The target is glucosamine 6-phosphate N-acetyltransferase, a eukaryotic enzyme, and the binder is a nanobody.

Target sequence: MSKRSDTYKVAVIEDLDKRQIIATATLVVELKFIRGCAKCGHIEDVVVDSTYRGLRLGLRVIEALMAAAQELGCYKVILDCSEDNVPFYEKCGLTRKEVQMVKYL

Starting nanobody, the first current lead: QVQLVESGGGLVQAGASLRLSCAASGSTDSIRIFAMGWYRQAPGKQRELVAAIIGPEGTTNYADSVKGRFTISRDRAKNMVYLQMNSLKPEDTAVYYCNFFWEYGGELRASWGQGTQVTVSS

Predicted complex (target, then binder):
């Protein structure tokens, strides 16, 4: 295994008959110097194929990444989402905490 | 590796009942099924979710058009899922597919059955 596999984990659900990815999400691991190089997980790029909605596939890929984050020793997992998606992530066990600030360069 | 076979389809009159069954067969003790569903596809239309049963607690989800008439159930020990279809209407005519979502070796997968025809005559 390469060292990069400890920094990025991708969870996917593959439909074998249609040979397509139908759900995906990414975990990015950040080392935090403030807490003695503690690990913080970031969930990015959560996508579920609209045809497969209603089966909680988004929840399942988030659960897989939470397990991966725990196995990697992350002390927390964070993400950014729209207001419309807050209830979904609360069902995943996350809580609303901060507001994202962005400057485009 | 996981093969799904539907059964129980047929031709019936409006108001009748049918029970669909779907059996999953797999090769390993590492298989864990985390969701099971029934989809249907009428000629010229997109495949749509009819009913699903999700997670170890067995949470169910139904299309609005079948609520109160259809019931999904499962037998986890036998890797089987069932769809009890009551009060059938001509609009329920379609090919019905079962669909399993499963984990093997840390990887998440989905598989479809070949489909079973349900025809409801008026």
């Amino acid at each position: 295994m390469s060292k990069r596999s400890d920094t990025y984990k991708v969870a996917v659900i593959e439909d074998l008959d249609k040979r397509q990815i139908i759900a995906t999400a990414t975990l990015v691991v950040e080392l935090k110097f403030i807490r003695g190089c503690a690990k913080c997980g970031h969930i990015e790029d959560v996508v579920v194929d609209s045809t497969y909605r209603g089966l909680r596939l988004g929840l399942r890929v988030i659960e897989a990444l939470m397990a991966a984050a725990q196995e990697l020793g992350c002390y927390k997992v964070i993400l950014d989402c729209s207001e419309d998606n807050v209830p979904f992530y609360e069902k995943c066990g996350l809580t609303r905490k901060e507001v994202q600030m962005v400057k485009y360069l | 590796q996981v093969q799904l076979v539907e059964s129980g389809g047929g031709l019936v009159q409006a108001g009748a009942s049918l029970r669909l069954s779907c059996a999953a067969s797999g090769s390993t003790d590492s298989i864990r099924i985390f969701a099971m569903g029934w989809y249907r596809q009428a000629p010229g239309k997109q495949r749509e979710l009819v009913a699903a049963i999700i997670g170890p607690e067995g949470t169910t989800n139904y299309a609005d058009s079948v609520k109160g008439r259809f019931t999904i159930s499962r037998d986890r020990a036998k890797n089987m899922v069932y769809l009890q279809m009551n009060s059938l209407k001509p609009e329920d005519t379609a090919v019905y597919y079962c669909n399993f979502f499963w984990e093997y070796g840390g990887e998440l997968r989905a598989s479809w059955g070949q489909g079973t025809q349900v025809t409801v005559s008026s």

Every structure and every verdict on binding below is a computed prediction of interface quality, and no experiment stands behind any of them. Residues are numbered straight along each chain as shown, not by an antibody scheme.

The first step makes one mutation in the nanobody's third loop, CDR3: A110→L. Computed binding goes down by a wide margin, so the starting design remains the current lead. In that design A110 lies against the target's D15, and its backbone hydrogen-bonds with the backbones of the target's E14 and L16. With leucine there, the model no longer settles on a dependable placement for the binder. The likely trouble is bulk: leucine is much larger than alanine, and there may be no room for it beside the rest of the loop.

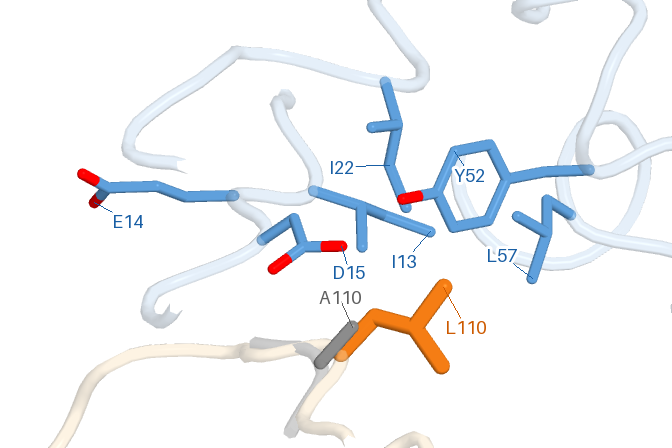
Close-up of A110→L laid onto the earlier design's pose, with the old side chain gray, the new one orange and the target's residues blue, among them E14, D15, I22 and Y52. Each close-up shows one of several predicted models, with close polar atoms joined by dashes; only those that persist from model to model count as bonds in the text.

The next step combines F34→Q in CDR1 with F101→M and E103→Y in CDR3. The trio is predicted to be strongly damaging, and the current lead stays as it is. Before the change, F34 rests on the target's R60, F101 sits among the target's I22, Y52, L55 and L57, and E103 forms a salt bridge with R60. Afterwards no reliable arrangement is predicted. Tyrosine carries no negative charge, so the loss of that salt bridge may contribute, but three changes made together cannot be told apart.

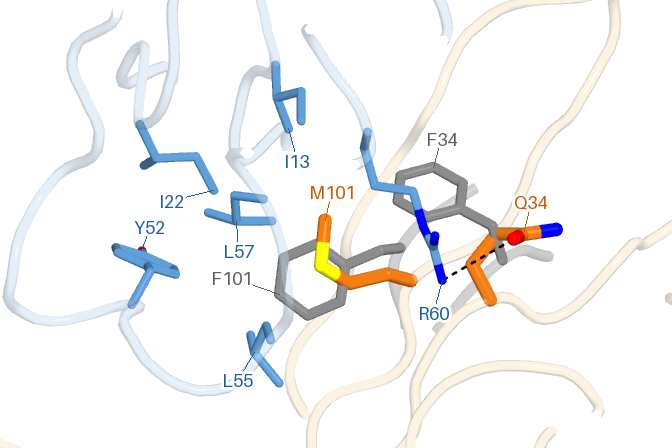
Close-up of F34→Q and F101→M, with the target's I13, I22, Y52, L55, L57 and R60.

A single CDR3 mutation follows, L108→S. It comes out far behind in the prediction and is not carried forward. L108 presses against the target's I13 and R60, while its backbone hydrogen-bonds with the backbone of E14. Serine leaves the model without a trustworthy placement. Serine is small and polar, so it probably offers a hydrophobic neighbor like I13 too little.

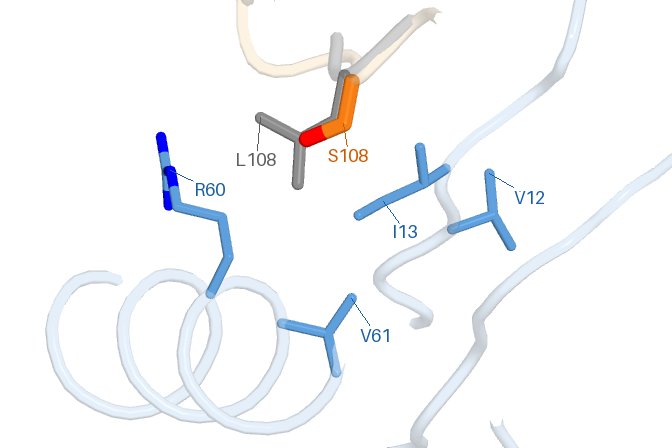
Close-up of L108→S laid onto the earlier design's pose, near the target's V12, I13, R60 and V61.

Now three CDR3 positions change at once: E103→D/L108→P/R109→A. Affinity is expected to fall sharply, and the current lead is kept. E103 and R109 each contribute a salt bridge, the first with the target's R60 and the second with its E14; R109 also lies over L16, and L108 fills its place by I13 and R60. None of this can be placed with confidence in the variant. Alanine has no charge to offer E14, which may be part of the cost, though the step does not show which mutation matters most.

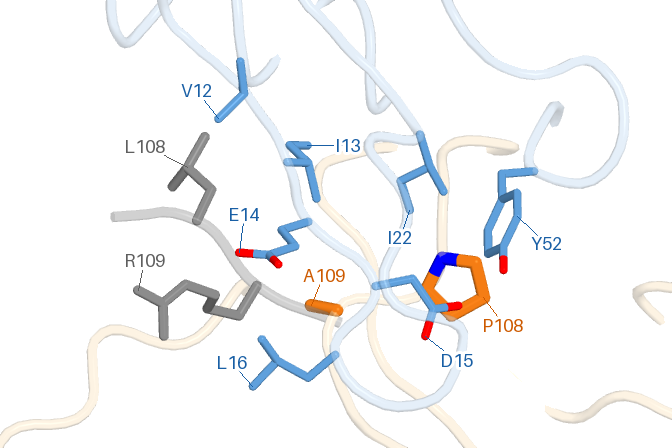
Close-up of L108→P and R109→A laid onto the earlier design's pose, with the target's I13, E14, D15, L16 and Y52 among the residues drawn.

Another CDR3 trio comes next, F101→L/E103→L/L108→I. Computed binding again drops a long way, and the lead does not change. All three replacements are hydrophobic, so F101 and L108 keep their general character while E103 loses its charge. The binder's position on the target becomes uncertain once more. The missing partner for the target's R60 is a plausible contributor, but the shape changes at 101 and 108 cannot be excluded.

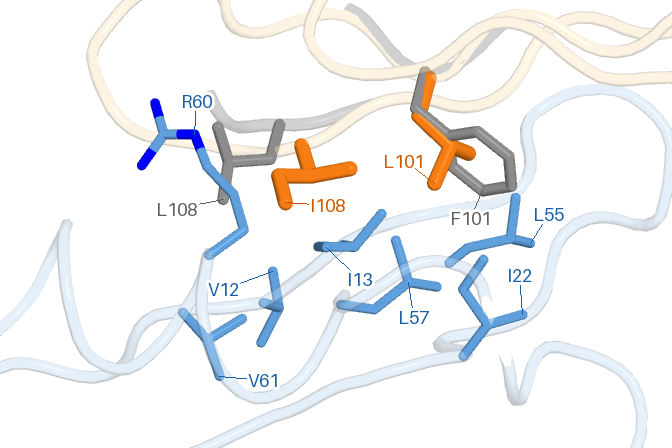
Close-up of F101→L and L108→I laid onto the earlier design's pose, with the target's I13, I22, L55, L57, R60 and V61 among the residues drawn.

Position 108 is then changed alone, L108→M. This mutation is predicted to be advantageous, and the design that carries it becomes the current lead. Methionine keeps what leucine had, the contacts with the target's I13 and R60 and the backbone hydrogen bond with E14, and it adds contact with V61. Its longer, unbranched side chain probably reaches a little more of this hydrophobic patch.

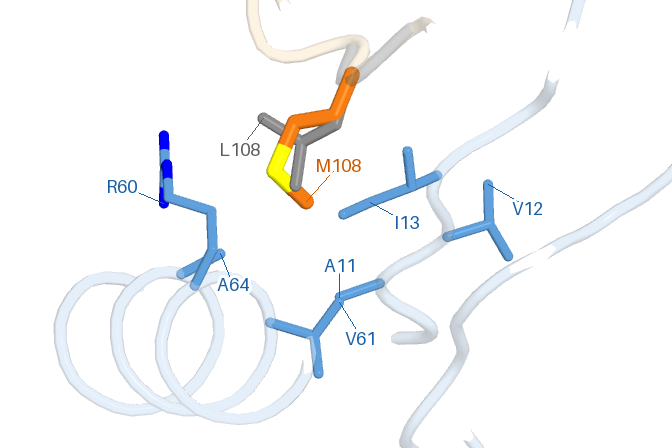
Close-up of L108→M, with the target's A11, V12, I13, R60, V61 and A64.

With M108 in place, the next step is E103→R, again in CDR3. It is expected to reduce affinity greatly, and the lead keeps its glutamate. E103 is in a salt bridge with the target's R60; the arginine that replaces it has only a glancing contact with that residue. The binder's W112 gains a hydrogen bond to the target's Y52, and the binder's R32 no longer sits close to R60, but neither change rescues the result. The simplest reading is charge: attraction has been exchanged for two positive groups facing each other.

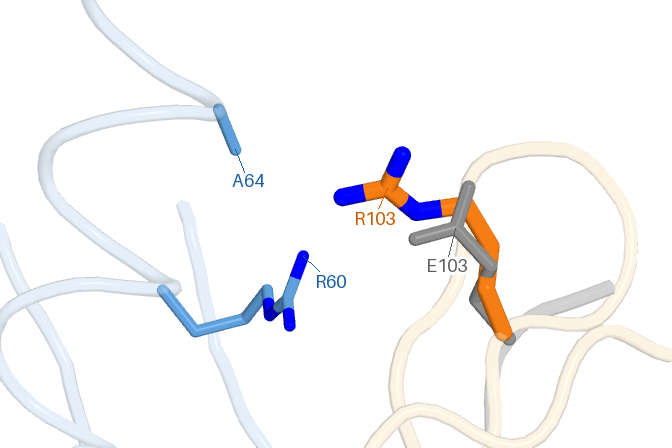
Close-up of E103→R, with the target's R60 and A64.

Near the end of CDR3, the following mutation is S111→N. It comes out ahead in the prediction and is carried forward, so the current lead now has both M108 and N111. S111 makes only faint contact with the target's L16 and D17, whereas N111 lies firmly against L16. The neighboring W112 also gains contact with the target's K18. Asparagine is larger than serine, which may be enough to explain the fuller contact.

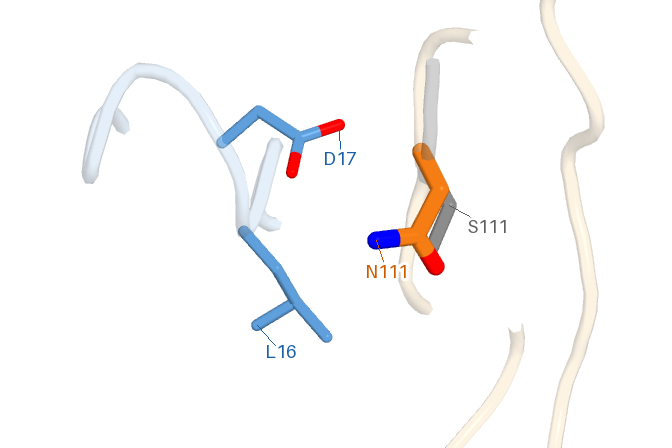
Close-up of S111→N, with the target's L16 and D17.

The next step joins W102→Y and A110→L with N111→S, which returns position 111 to its starting residue. Together they are predicted to be severely damaging, and the lead is unchanged. W102 and N111 both rest on the target's L16, and A110 pairs its backbone with those of E14 and L16. The variant has no dependable placement. Going back to serine gives up the larger side chain at 111, which may hurt, but the step cannot separate that from the other two changes.

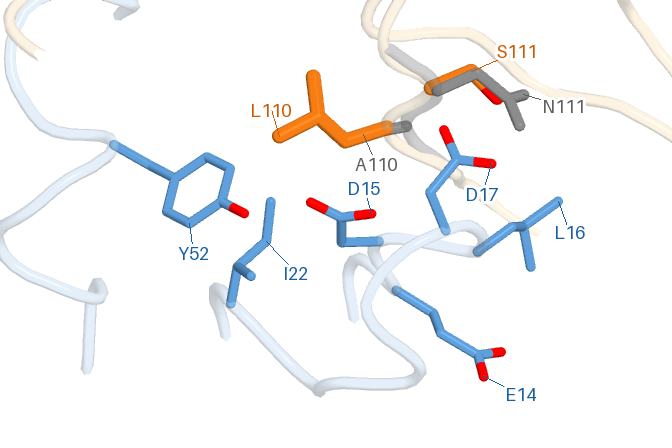
Close-up of A110→L and N111→S laid onto the earlier design's pose, with the target's E14, D15, L16, D17, I22 and Y52.

A110→L is now tried alone on the improved lead. Computed binding goes down, plainly though less drastically than when the same mutation was made in the starting design, and A110 is kept. This time the model does place the binder, but in a shifted position. L110 pairs its backbone with the target's V12 instead of E14 and L16, and its side chain meets I13. F101 moves onto I13 and R60, while F34 loses I13 and L49 loses G54. The added bulk probably pushes the loop out of its former register.

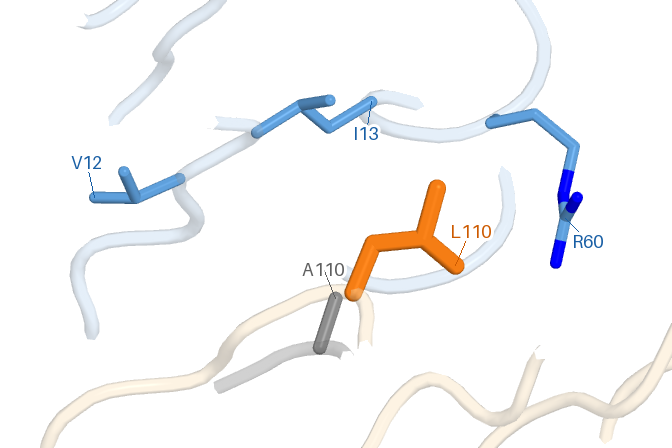
Close-up of A110→L, with the old binder laid onto the new pose, near the target's V12, I13 and R60.

The next mutation, F101→A, also stands alone in CDR3. It comes out far behind in the prediction and the lead keeps its phenylalanine. F101 reaches the target's I22, Y52, L55 and L57; alanine retains only a trace of contact with L57. Elsewhere, the binder's A35 picks up L55 and Y39 hydrogen-bonds to the backbone of R53, while A52 loses L55 and T59 loses R56. Removing a large aromatic ring most likely leaves a gap that these small gains don't fill.

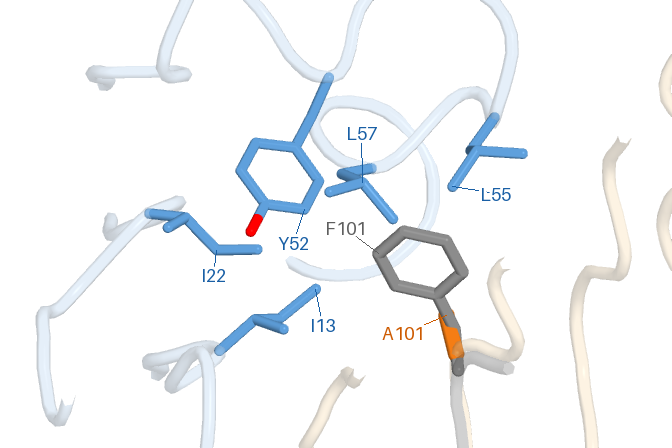
Close-up of F101→A, with the target's I13, I22, Y52, L55 and L57.

Three mutations come together in the following step, G105→D/A110→L/N111→S. Affinity is expected to fall heavily, and nothing is carried forward. G105 has no lasting contact with the target, so the interface gives no direct reason for a change there to matter. A110 and N111 do touch the target, through the E14 and L16 backbones and the L16 side chain respectively. No arrangement of the variant is convincing, and the bulk of L110 is again a possible cause, without being an isolated one.

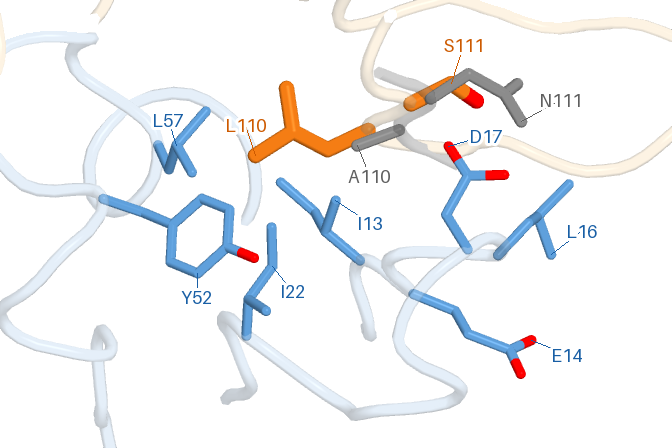
Close-up of A110→L and N111→S laid onto the earlier design's pose, with the target's I13, E14, L16, D17, I22, Y52 and L57.

Attention moves to CDR2 with A52→W. The mutation is predicted to be very damaging, and A52 stays in the lead. This alanine sits against the target's L55. With tryptophan in its place, the model cannot position the binder reliably. Size is the natural suspect, since one of the smallest side chains has been replaced by the largest at a spot already close to the target.

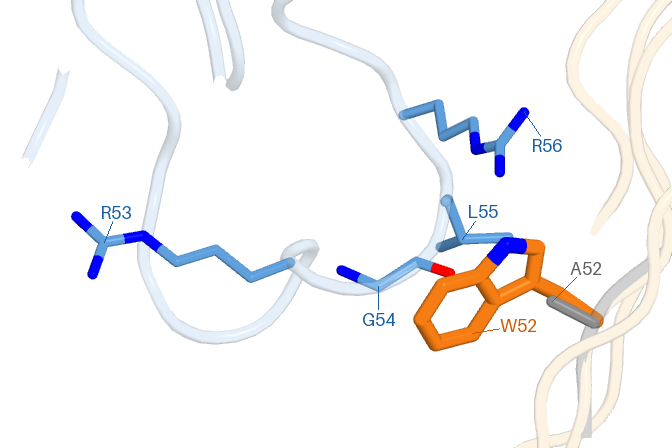
Close-up of A52→W laid onto the earlier design's pose, with the target's R53, G54, L55 and R56.

Also in CDR2, the next step is I54→T. Computed binding falls by a large amount, so the isoleucine remains. I54 covers the target's L55 and R56. In the variant the binder takes up a different position altogether, and T54 ends up against the target's E63. Threonine is smaller and more polar than isoleucine, so it probably holds less well to a hydrophobic residue such as L55.

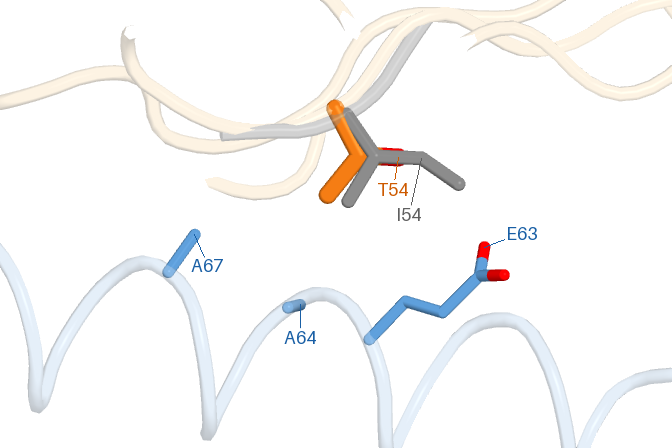
Close-up of I54→T, with the old binder laid onto the new pose, near the target's E63, A64 and A67.

In CDR1, F34→R is tested by itself. It comes out far behind in the prediction, and the current lead is retained. F34 lies over the target's I13 and R60, and the arginine variant cannot be placed with any confidence. Charge offers a reason: the mutation brings a positive group toward R60, which already has the binder's R32 nearby.

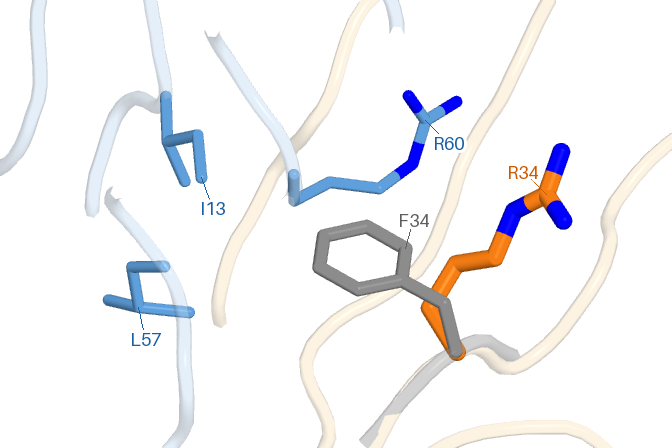
Close-up of F34→R laid onto the earlier design's pose, with the target's I13, L57 and R60.

The next step takes three CDR3 mutations at once, F101→A/W102→Y/A110→L. The combination is expected to enhance affinity, and it becomes the current lead. A101 now has only slight contact with the target's L57, and Y102 only slight contact with L16. L110, however, keeps the backbone hydrogen bonds with E14 and L16 and lies against D15, I22 and Y52. N111 gains a hydrogen bond to D17, and A35 gains L55. Two of L110's neighbors, I22 and Y52, were formerly covered by F101, so the leucine may be using space the phenylalanine gave up. Alone, F101→A and A110→L each lowered computed binding; what W102→Y adds is unknown.

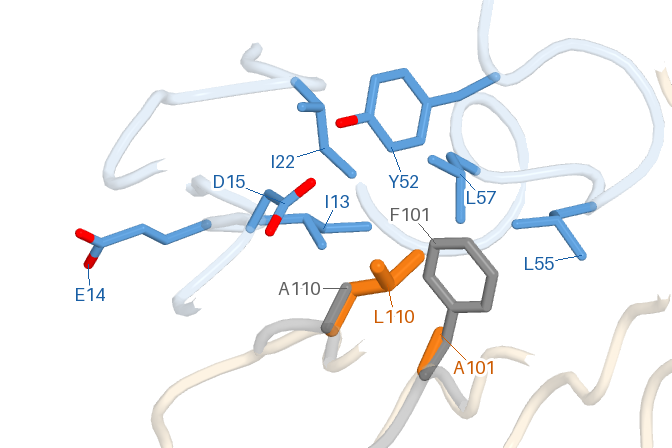
Close-up of F101→A and A110→L, with the target's I13, E14, D15, I22, Y52, L55 and L57.

On this lead, N99→D is tried at the start of CDR3. It is predicted to be highly damaging, and N99 is kept. The asparagine has only a light contact with the target's L55, and the aspartate variant has no dependable placement. The mutation adds a negative charge, but the contacts don't explain why so small a change should cost so much.

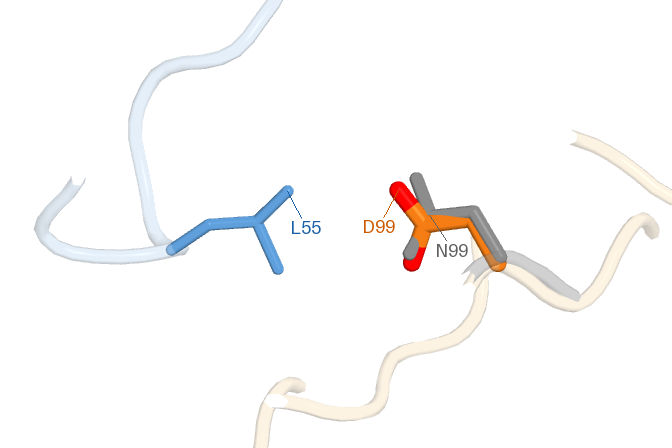
Close-up of N99→D laid onto the earlier design's pose, with the target's L55.

The best design overall is therefore the one carrying F101→A, W102→Y, A110→L, L108→M and S111→N, and it is predicted to bind far better than the starting nanobody.

Best design: QVQLVESGGGLVQAGASLRLSCAASGSTDSIRIFAMGWYRQAPGKQRELVAAIIGPEGTTNYADSVKGRFTISRDRAKNMVYLQMNSLKPEDTAVYYCNFAYEYGGEMRLNWGQGTQVTVSS

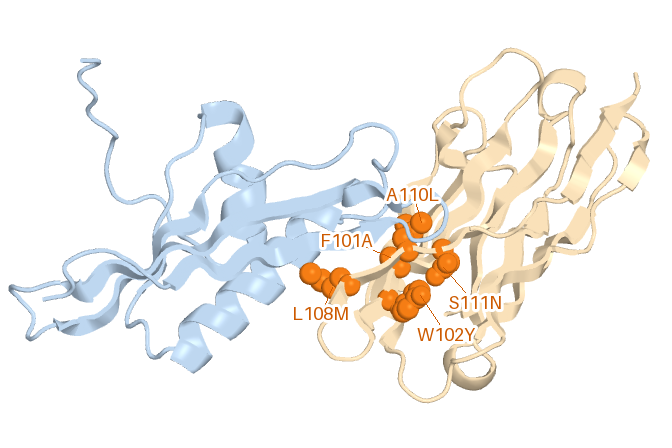
The whole complex of the best design, with the target pale blue, the binder pale orange and the side chains that differ from the start shown as orange spheres.

What does this target want from a binder? The predictions favor a CDR3 that lines up its backbone with the target's E14 and L16 and places hydrophobic side chains on either side. At 108 they favor a long, unbranched hydrophobic residue: methionine, which meets the target's V12, I13, R60, V61 and A64, comes out ahead of leucine, and serine fares badly. Isoleucine and proline failed only in company, so their own effects remain open.

Positions 101 and 110 are best considered as a pair. Phenylalanine with alanine works, and so does alanine with leucine, the latter seen only alongside Y102. Two large residues or two small ones are predicted to do worse. At 111, asparagine is favored over serine for its contact with L16.

Facing the target's R60, the predictions favor a negative charge at 103 and an aromatic residue at 34, and they warn against arginine at either. Aspartate at 103 was tried only with other changes, so it is not ruled out. In CDR2, the favored pattern around L55 is a small residue at 52 and a hydrophobic one at 54, with tryptophan and threonine respectively to be avoided. N99 is also best left alone, though the reason is unclear. R109 and W112 touch the target in the best design, R109 at L16 and W112 at D15, D17 and Y52, but R109 was changed only in a group and W112 never, so keeping them is a cautious choice, not a tested rule.